# Editing an antibody Fv against a bacterial DUF4911 protein

The target is a bacterial DUF4911 domain-containing protein, possibly just one domain of it. The site is largely helical, with aromatic and aliphatic side chains bordered by charged ones.

Target sequence: MKEEQAKPVEIWVLCKVEKPLIFFLRYTLESHEGLAVPTTLPGGEGLVRIYTEEGRRKELEELLEALKKEIGLDILEWGSW

Starting Fv: VH: QVQLVQSGAEVKKPGSSVKVSCKASGGTFSVLPLSWVRQAPGQGLEWMGWIIPFEGETNYAQKFQGRVIITADESSNTAYMELNSLKSEDTAVYYCAKEIFKRIKVSGSSTLVISVIWGQGTMVTVSS VL: DIVLTQTPLSLPVSLGDQASISCRSSQSVDDSDGYNFLHWYLQKPGQSPKLLIYKISNRASGVPDRFSGSGSGTDFTLKISRVEAEDLGVYFCSQDNFPEGTTFGAGTKLELK

In silico complex, binder last:
């Protein structure tokens, strides 16, 4: 008899920050080991897509809300794979 | 509107330590760096280090490495700077300071507005 | 390590004069996509520094339009078009370079002749 394990659901969030703060955003996310993987989108002015797993979504949301308040980060769109 | 309120003046003997507090009010005390800066009488400003309170990460100026400890307590919105092995040359006003960013949207674009909030300063006098 | 060199260190003026203060950085300021900001502060006796100009040329809230900042690369200037009594004090430039930290210039004392 084999227990079925739920697989992690990969999710992402698209954010925007002012360009001078892109490095700070990436630095902040990378400081939370294993939380998220940020990707700066080409051609966009301050667009960053952030990948995480569903089990870490709440923690990421709390961090992004603090960033929204303190650096003017916009949360544009959530999605999944 | 964020305000930084520091602890009161202190008189210390050489070789002792001092711990100065900086309490944030009117806003959160979280993901942006908070710096400690000192100013000896009649002298310029000297950056000592920063802390990111949300993470507890610190970075110290080389001159103070090994003597300064910066900490934060998120539950009380308070940062602390402890300076050890005090000398008469450490007589100074000690400030906490924090950059604040706002993103202001105008007609389909946006701009970054920066403010810097300073505490009122804490005089630390080191004398025998 | 960044070094900011201010000139002059003392600037005697008469009220109504134009004043100009220079700040030179040992490392280029590029705030287009990095946390690397050049600011100007005014500090009056017994007070905390007050932000005057942020990001080279932007006036902070409540700062009169007689103050202007300019420059690029390593060379920056603060100008006061007509000095008033309330403008007297010490002016500092700073370079906030995250994560490395903040550097201050030595200051320029604006004082009456």
């Amino acid at each position: 008899m084999k227990e079925e394990q739920a697989k992690p659901v990969e999710i992402w969030v698209l954010c925007k920050v002012e360009k001078p703060l892109i490095f700070f955003l990436r630095y902040t996310l990378e400081s939370h080991e294993g939380l998220a993987v940020p990707t700066t989108l080409p051609g966009g002015e301050g667009l960053v897509r952030i990948y995480t797993e569903e089990g870490r979504r709440k923690e990421l949301e709390e961090l992004l809300e603090a960033l929204k308040k303190e650096i003017g980060l916009d949360i544009l769109e959530w999605g999944s794979w | 509107q964020v305000q930084l309120v520091q602890s009161g003046a202190e008189v210390k003997k050489p070789g002792s330590s001092v711990k100065v507090s900086c309490k944030a009010s009117g806003g959160t005390f979280s993901v942006l760096p908070l710096s400690w800066v000192r100013q000896a009488p009649g002298q310029g400003l000297e950056w000592m280090g920063w802390i990111i309170p949300f993470e507890g990460e610190t970075n110290y100026a080389q001159k103070f490495q090994g003597r300064v400890i910066i900490t934060a307590d998120e539950s009380s919105n308070t940062a602390y700077m402890e300076l050890n092995s005090l000398k008469s040359e450490d007589t100074a006003v000690y400030y906490c300071a924090k950059e604040i960013f706002k993103r202001i949207k105008v007609s389909g674009s946006s701009t970054l507005v920066i403010s810097v909030i300073w505490g009122q300063g804490t005089m630390v006098t080191v004398s025998s | 390590d960044i070094v900011l060199t201010q000139t002059p260190l003392s600037l005697p003026v008469s009220l109504g004069d134009q004043a100009s203060i220079s700040c030179r950085s040992s490392q280029s300021v590029d705030d287009s996509d990095g946390y690397n900001f050049l600011h100007w502060y005014l500090q009056k006796p017994g007070q905390s520094p007050k932000l005057l100009i942020y990001k080279i040329s932007n006036r902070a809230s409540g700062v009169p339009d007689r103050f202007s900042g300019s420059g690029s690369g390593t060379d920056f200037t603060l100008k006061i078009s007509r000095v008033e009594a309330e403008d007297l004090g010490v002016y500092f430039c700073s370079q906030d370079n995250f994560p490395e930290g903040t550097t201050f210039g030595a200051g320029t004392k604006l004082e009456l002749k």

All structures and binding effects here come from computation, not measurement. Antibody residues carry H: for heavy or L: for light, and unprefixed residues belong to the target. Numbering is sequential along each chain. Each mutant is compared with the parent sequence, meaning the best design so far.

## 1. H:S110K and L:D33K

H:Ser110 in CDR-H3 hydrogen-bonds to Glu18, while L:Asp33 in CDR-L1 grazes Lys19 and Pro20. The mutant is a much poorer predicted binder. H:Lys110 pairs with Asp74 instead of Glu18, and H:Lys105 loses its own salt bridge to Asp74, so the added charge seems merely to displace an existing partner.

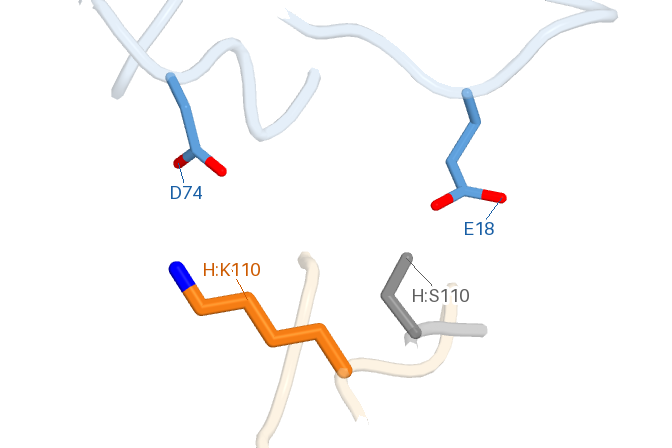
H:S110K beside Glu18 and Asp74, with the old side chain gray, the new one orange and target residues blue. Each close-up shows one of several predicted models, with close polar atoms joined by dashes; the description keeps to bonds found in a majority of the models.

## 2. H:L32G and L:G34Q

H:Leu32 in CDR-H1 rests against Phe24, Glu70 and Ile71, and its backbone hydrogen-bonds to Glu70. L:Gly34 skims Lys19 and Pro20. This pair is computed to be favorable, and the mutant becomes the parent sequence.

H:Gly32 keeps the backbone bond, and L:Gln34 only brushes Pro20. New backbone hydrogen bonds link H:Phe29 to Glu70 and H:Phe101 to Gly72, and L:Asp33 settles against Lys19. Some contacts go, including the bond from H:Arg103 to Gly72. Glycine may let the loops seat differently, but neither edit is tested alone.

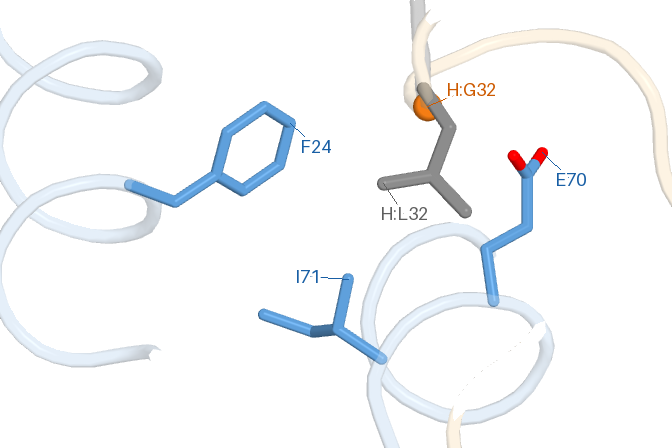
H:L32G with Phe24, Glu70 and Ile71.

## 3. H:P33F and H:K98Y

H:Pro33 lies against Phe24, and H:Lys98 in CDR-H3 forms a salt bridge with Glu70. The edits are expected to reduce affinity sharply. No reliable complex emerges. Tyrosine cannot replace the positive charge, and phenylalanine may crowd Phe24.

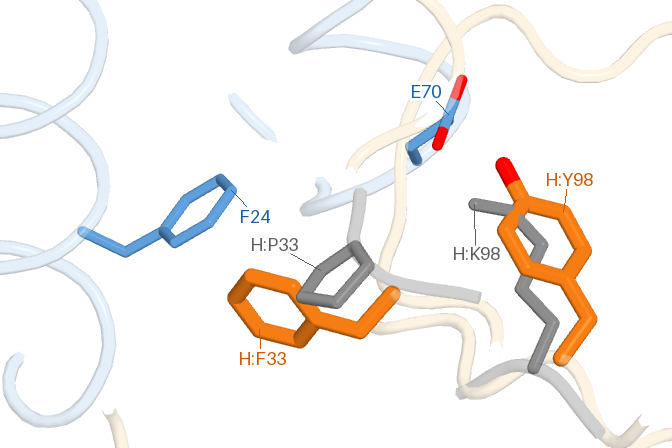
H:P33F and H:K98Y laid onto the parent's pose, with Phe24 and Glu70.

## 4. H:T28D and H:K98L

H:Thr28 in CDR-H1 contacts Lys69 and Glu70, the partner of H:Lys98. This change is computed to be strongly unfavorable. The binding geometry is uncertain, but adding an acid near Glu70 while removing its counter-charge plausibly creates repulsion.

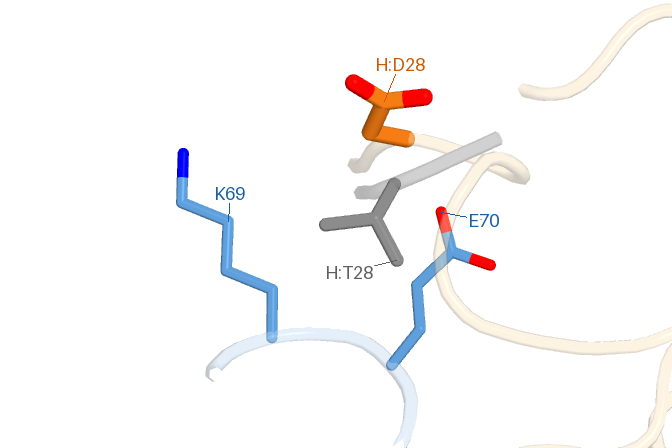
H:T28D on the parent's pose, beside Lys69 and Glu70.

## 5. H:G32K and L:F98A

H:Gly32 bonds to Glu70 through its backbone, and L:Phe98 in CDR-L3 nestles against Phe23, Phe24 and Tyr27. The result is a far poorer predicted binder with no dependable placement. Alanine probably leaves that aromatic patch uncovered, though the lysine may also contribute.

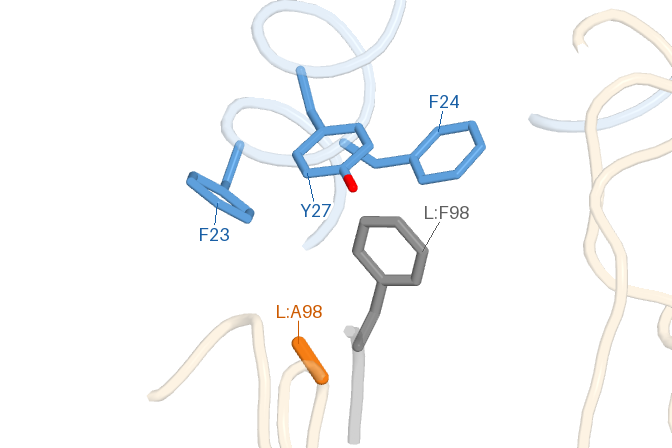
L:F98A overlaid on the parent's pose, with Phe23, Phe24 and Tyr27.

## 6. H:I100A and H:R103K

H:Ile100 lightly touches Lys69 and Glu70. H:Arg103 stretches along Lys16, Val17 and Glu18, forming salt bridges with Glu18 and Asp74 despite the like charge of Lys16. These CDR-H3 edits are expected to reduce affinity greatly.

H:Lys103 still touches Glu18 but bridges only to Asp74, and H:Ala100 makes no lasting contact. The backbone bonds from H:Phe29 and H:Phe101 also disappear. Arginine's broad guanidinium group may span these acids better than lysine's amine can.

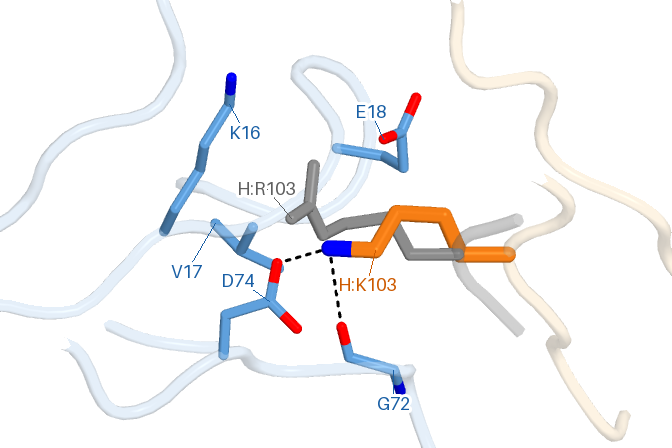
H:R103K among Lys16, Val17, Glu18, Gly72 and Asp74.

## 7. H:V31T and H:I52S

H:Val31 sits against Ala66, Leu67 and Glu70, with a backbone bond to Glu70. H:Ile52 in CDR-H2 just reaches Tyr27. Together the edits are computed to be highly unfavorable, leaving the pose unresolved. Threonine resembles valine in shape, so its hydroxyl may be unwelcome on this nonpolar surface, although the loss of isoleucine could matter too.

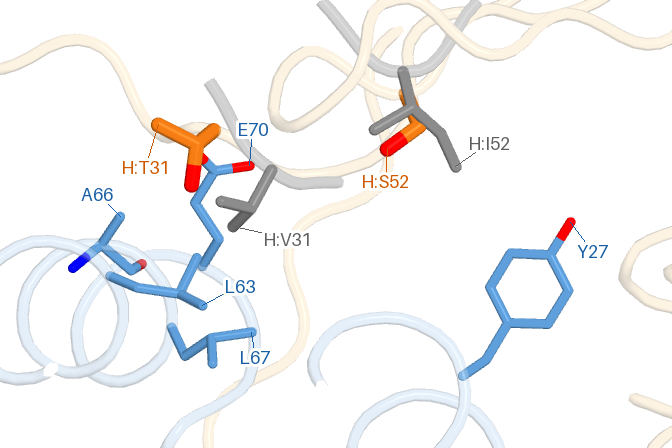
H:V31T and H:I52S on the parent's pose, with Tyr27, Leu63, Ala66, Leu67 and Glu70.

## 8. L:S32W and L:Y35S

In CDR-L1, L:Ser32 grazes Pro20, while L:Tyr35 covers Leu21 and Phe24 and shares a backbone hydrogen bond with Pro20. This mutant is a much poorer predicted binder. L:Ser35 only skims Pro20 and Phe23, and L:Trp32 stays peripheral. The tryptophan apparently cannot make up for the lost tyrosine packing.

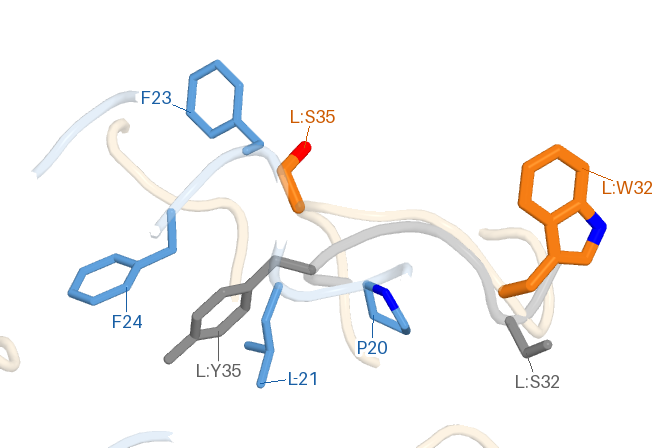
L:Y35S and L:S32W near Pro20, Leu21, Phe23 and Phe24.

## 9. H:T28S and H:V31S

H:Thr28 meets Lys69 and Glu70, and H:Val31 fits against Ala66, Leu67 and Glu70. A large reduction in affinity is expected. With no trustworthy pose, the reason is an inference: both serines remove carbon that covered the target helix.

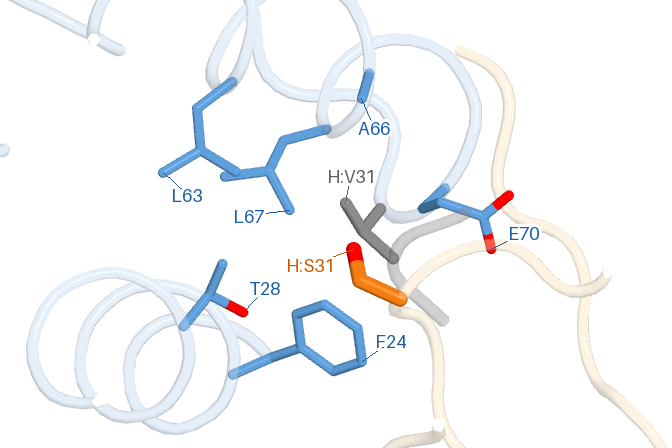
H:V31S with Phe24, Thr28, Leu63, Ala66, Leu67 and Glu70 of the target.

## 10. H:V31L and H:E57V

H:Val31 contacts Ala66, Leu67 and Glu70, while H:Glu57 in CDR-H2 leans on Tyr27 and hydrogen-bonds to it. The pair is computed to be very unfavorable.

H:Leu31 reaches Leu63 and keeps its backbone bond, but no longer packs against Glu70. H:Val57 touches Tyr27 without a hydrogen bond. Either an oversized leucine or the missing polar contact could be responsible.

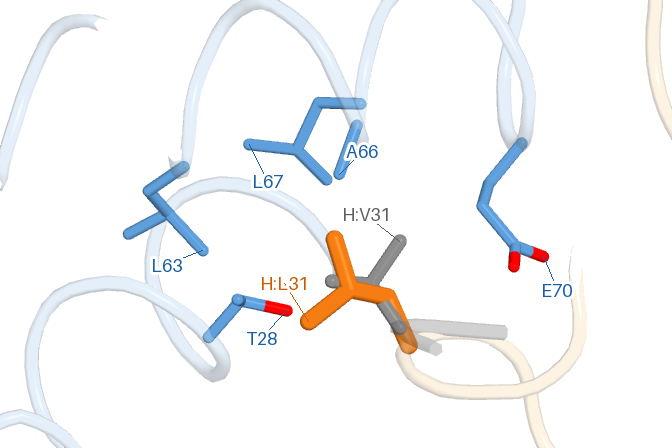
H:V31L with the target's Thr28, Leu63, Ala66, Leu67 and Glu70.

## 11. H:V31H and H:R103Y

H:Val31 occupies the surface by Ala66 and Leu67, and H:Arg103 pairs with Glu18 and Asp74. Replacing both gives a far poorer predicted binder that cannot be placed reliably. Histidine is probably too bulky and polar for valine's spot, and tyrosine offers the acids no charge.

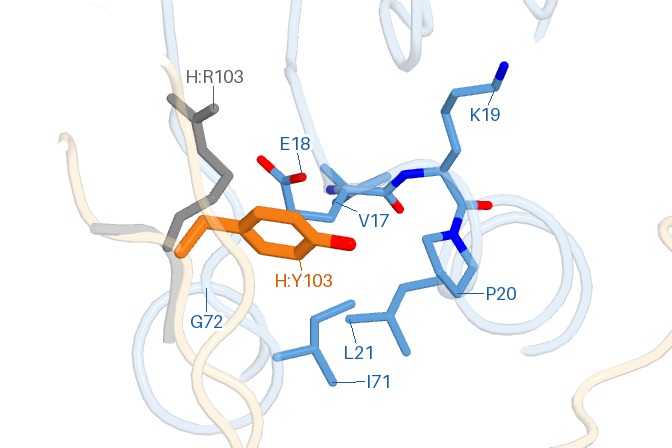
H:R103Y on the parent's pose, with Val17, Glu18, Lys19, Pro20, Leu21, Ile71 and Gly72.

## 12. L:K55L and L:F98H

L:Lys55 in CDR-L2 has a marginal contact with Pro20, whereas L:Phe98 engages Phe23, Phe24 and Tyr27. These edits are expected to reduce affinity substantially, and the docking becomes uncertain. Histidine retains a ring but may be too small and polar for this aromatic cluster.

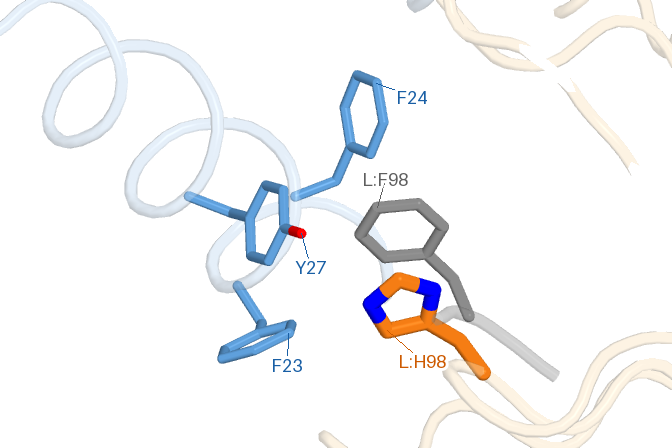
L:F98H laid onto the parent's pose, beside Phe23, Phe24 and Tyr27.

## 13. H:K98N and H:R103N

H:Lys98 pairs with Glu70, and H:Arg103 with Glu18 and Asp74. The double edit is computed to be strongly unfavorable, with no well-defined complex. Short, neutral asparagines cannot form salt bridges, which likely leaves CDR-H3 poorly matched to these acids.

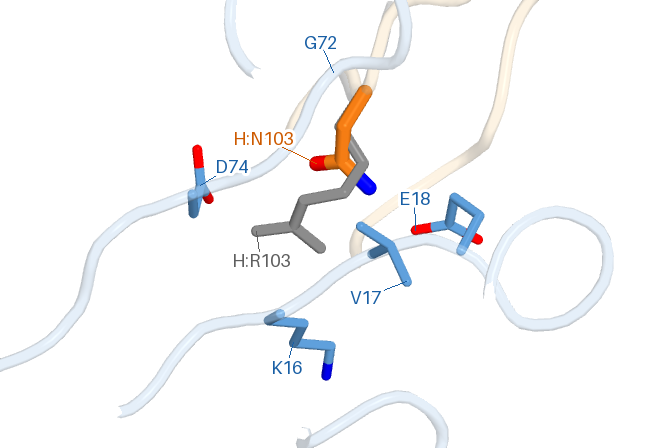
H:R103N on the parent's pose, among Lys16, Val17, Glu18, Gly72 and Asp74.

## 14. H:F54L and L:S32L

H:Phe54 in CDR-H2 rests on His32, and L:Ser32 brushes Pro20. This mutant is a better predicted binder and becomes the parent sequence. H:Leu54 still rests on His32, and L:Leu32 remains at the edge of Pro20, so the contacts do not explain the gain. Either leucine could be responsible.

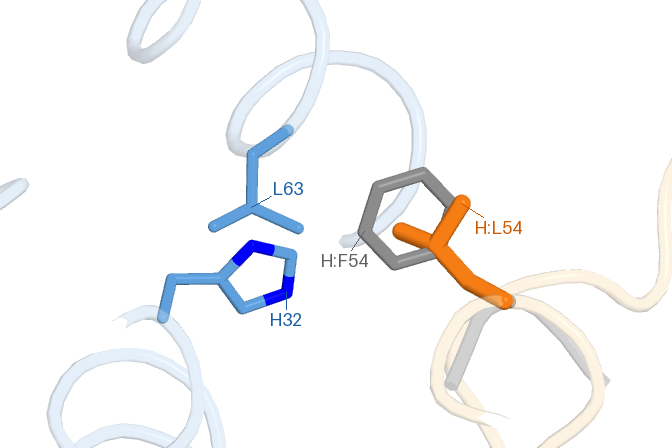
H:F54L beside His32 and Leu63.

## 15. H:S30L and L:F98L

H:Ser30 makes a backbone hydrogen bond to Glu70, and L:Phe98 lies against Phe23, Phe24 and Tyr27. The edits are expected to reduce affinity steeply, and no convincing pose remains. L:Leu98 is hydrophobic but lacks the flat face these rings may need, while H:Leu30 could disturb CDR-H1.

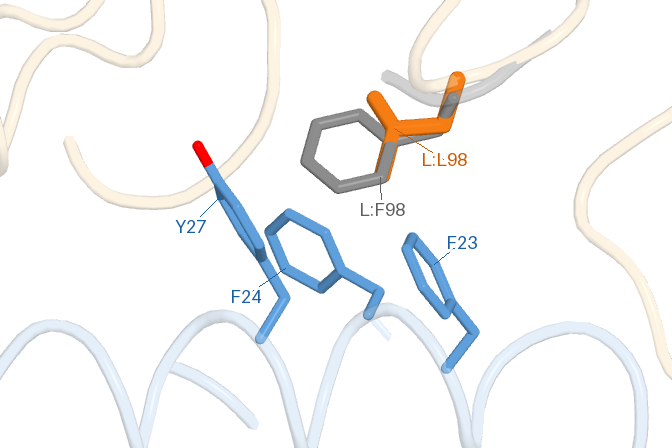
L:F98L with Phe23, Phe24 and Tyr27.

## 16. H:P33G and H:K105R

H:Pro33 contacts Phe24, while H:Lys105 now only just reaches Asp74. The mutant is a much poorer predicted binder whose orientation is unclear. Arginine preserves the charge, so the likelier cause is glycine, which removes proline's packing surface and rigidity.

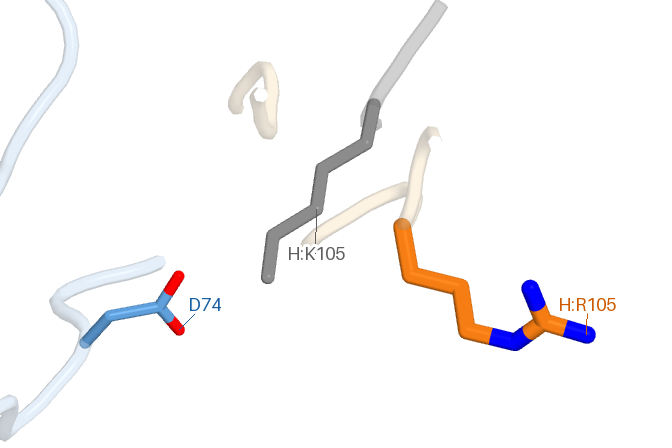
H:K105R overlaid on the parent's pose, near Asp74.

## 17. H:L54G and L:P99A

H:Leu54 lies on His32, and L:Pro99 in CDR-L3 grazes Phe23. This combination is computed to be highly unfavorable and yields no reliable structure. Glycine has no side chain to cover His32, and losing proline may loosen the loop that presents L:Phe98.

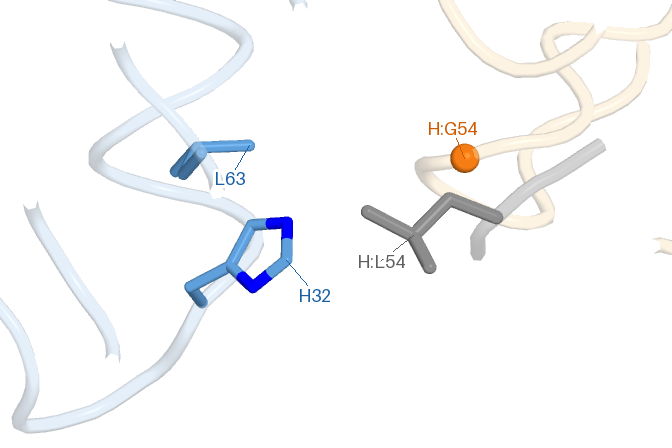
H:L54G on the parent's pose, with His32 and Leu63.

## 18. H:G32K and L:L32F

H:Gly32 offers Glu70 a backbone bond, and L:Leu32 skims Pro20. The result is a poorer predicted binder, so the parent sequence stays.

H:Lys32 keeps that bond and contacts Phe24, Glu70 and Ile71, much as the original leucine did, while L:Phe32 remains peripheral. The extra packing does not explain the decline, though the loop may prefer glycine. The loss is milder than in mutant 5, hinting that L:F98A did much of the damage there.

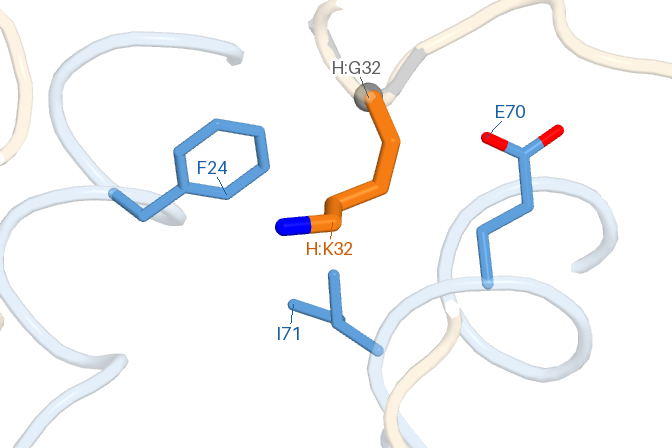
H:G32K with Phe24, Glu70 and Ile71.

## What this target wants from a binder

The best design is mutant 14, which carries H:L32G, H:F54L, L:S32L and L:G34Q. It is a far better predicted binder than the starting Fv, with a confidently modelled interface.

Final Fv: VH: QVQLVQSGAEVKKPGSSVKVSCKASGGTFSVGPLSWVRQAPGQGLEWMGWIIPLEGETNYAQKFQGRVIITADESSNTAYMELNSLKSEDTAVYYCAKEIFKRIKVSGSSTLVISVIWGQGTMVTVSS VL: DIVLTQTPLSLPVSLGDQASISCRSSQSVDDLDQYNFLHWYLQKPGQSPKLLIYKISNRASGVPDRFSGSGSGTDFTLKISRVEAEDLGVYFCSQDNFPEGTTFGAGTKLELK

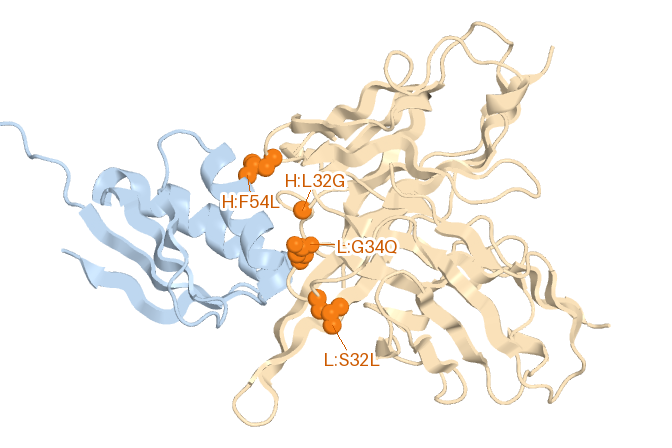
The whole final complex, with the target pale blue, the binder pale orange and side chains that differ from the start as orange spheres.

Because the edits come in pairs, preferences at single positions are inferences. The predictions favor surrounding Glu70 with backbone hydrogen bonds from H:Ser30, H:Val31 and H:Gly32, plus the positive charge of H:Lys98. They also favor the long, basic H:Arg103 near Glu18 and Asp74, and hydrogen-bonding side chains at H:Ser110 and H:Glu57 for Glu18 and Tyr27, respectively.

On the nonpolar surface, shape appears to matter as much as hydrophobicity. The favored arrangement puts compact H:Val31 on Ala66 and Leu67, rigid H:Pro33 on Phe24, and aliphatic H:Leu54 on His32. Aromatic rings cover much of the rest: L:Phe98 on Phe23, Phe24 and Tyr27, L:Tyr35 on Leu21 and Phe24, and the unedited H:Phe101 on Leu21 and Ile71.

The predictions argue against neutralizing H:Lys98 or H:Arg103, making H:Val31 larger or more polar, putting bulk back at H:Gly32, or stripping away packing side chains. Even conservative replacements of L:Phe98, H:Val31 and H:Arg103 appear only in much poorer predicted binders.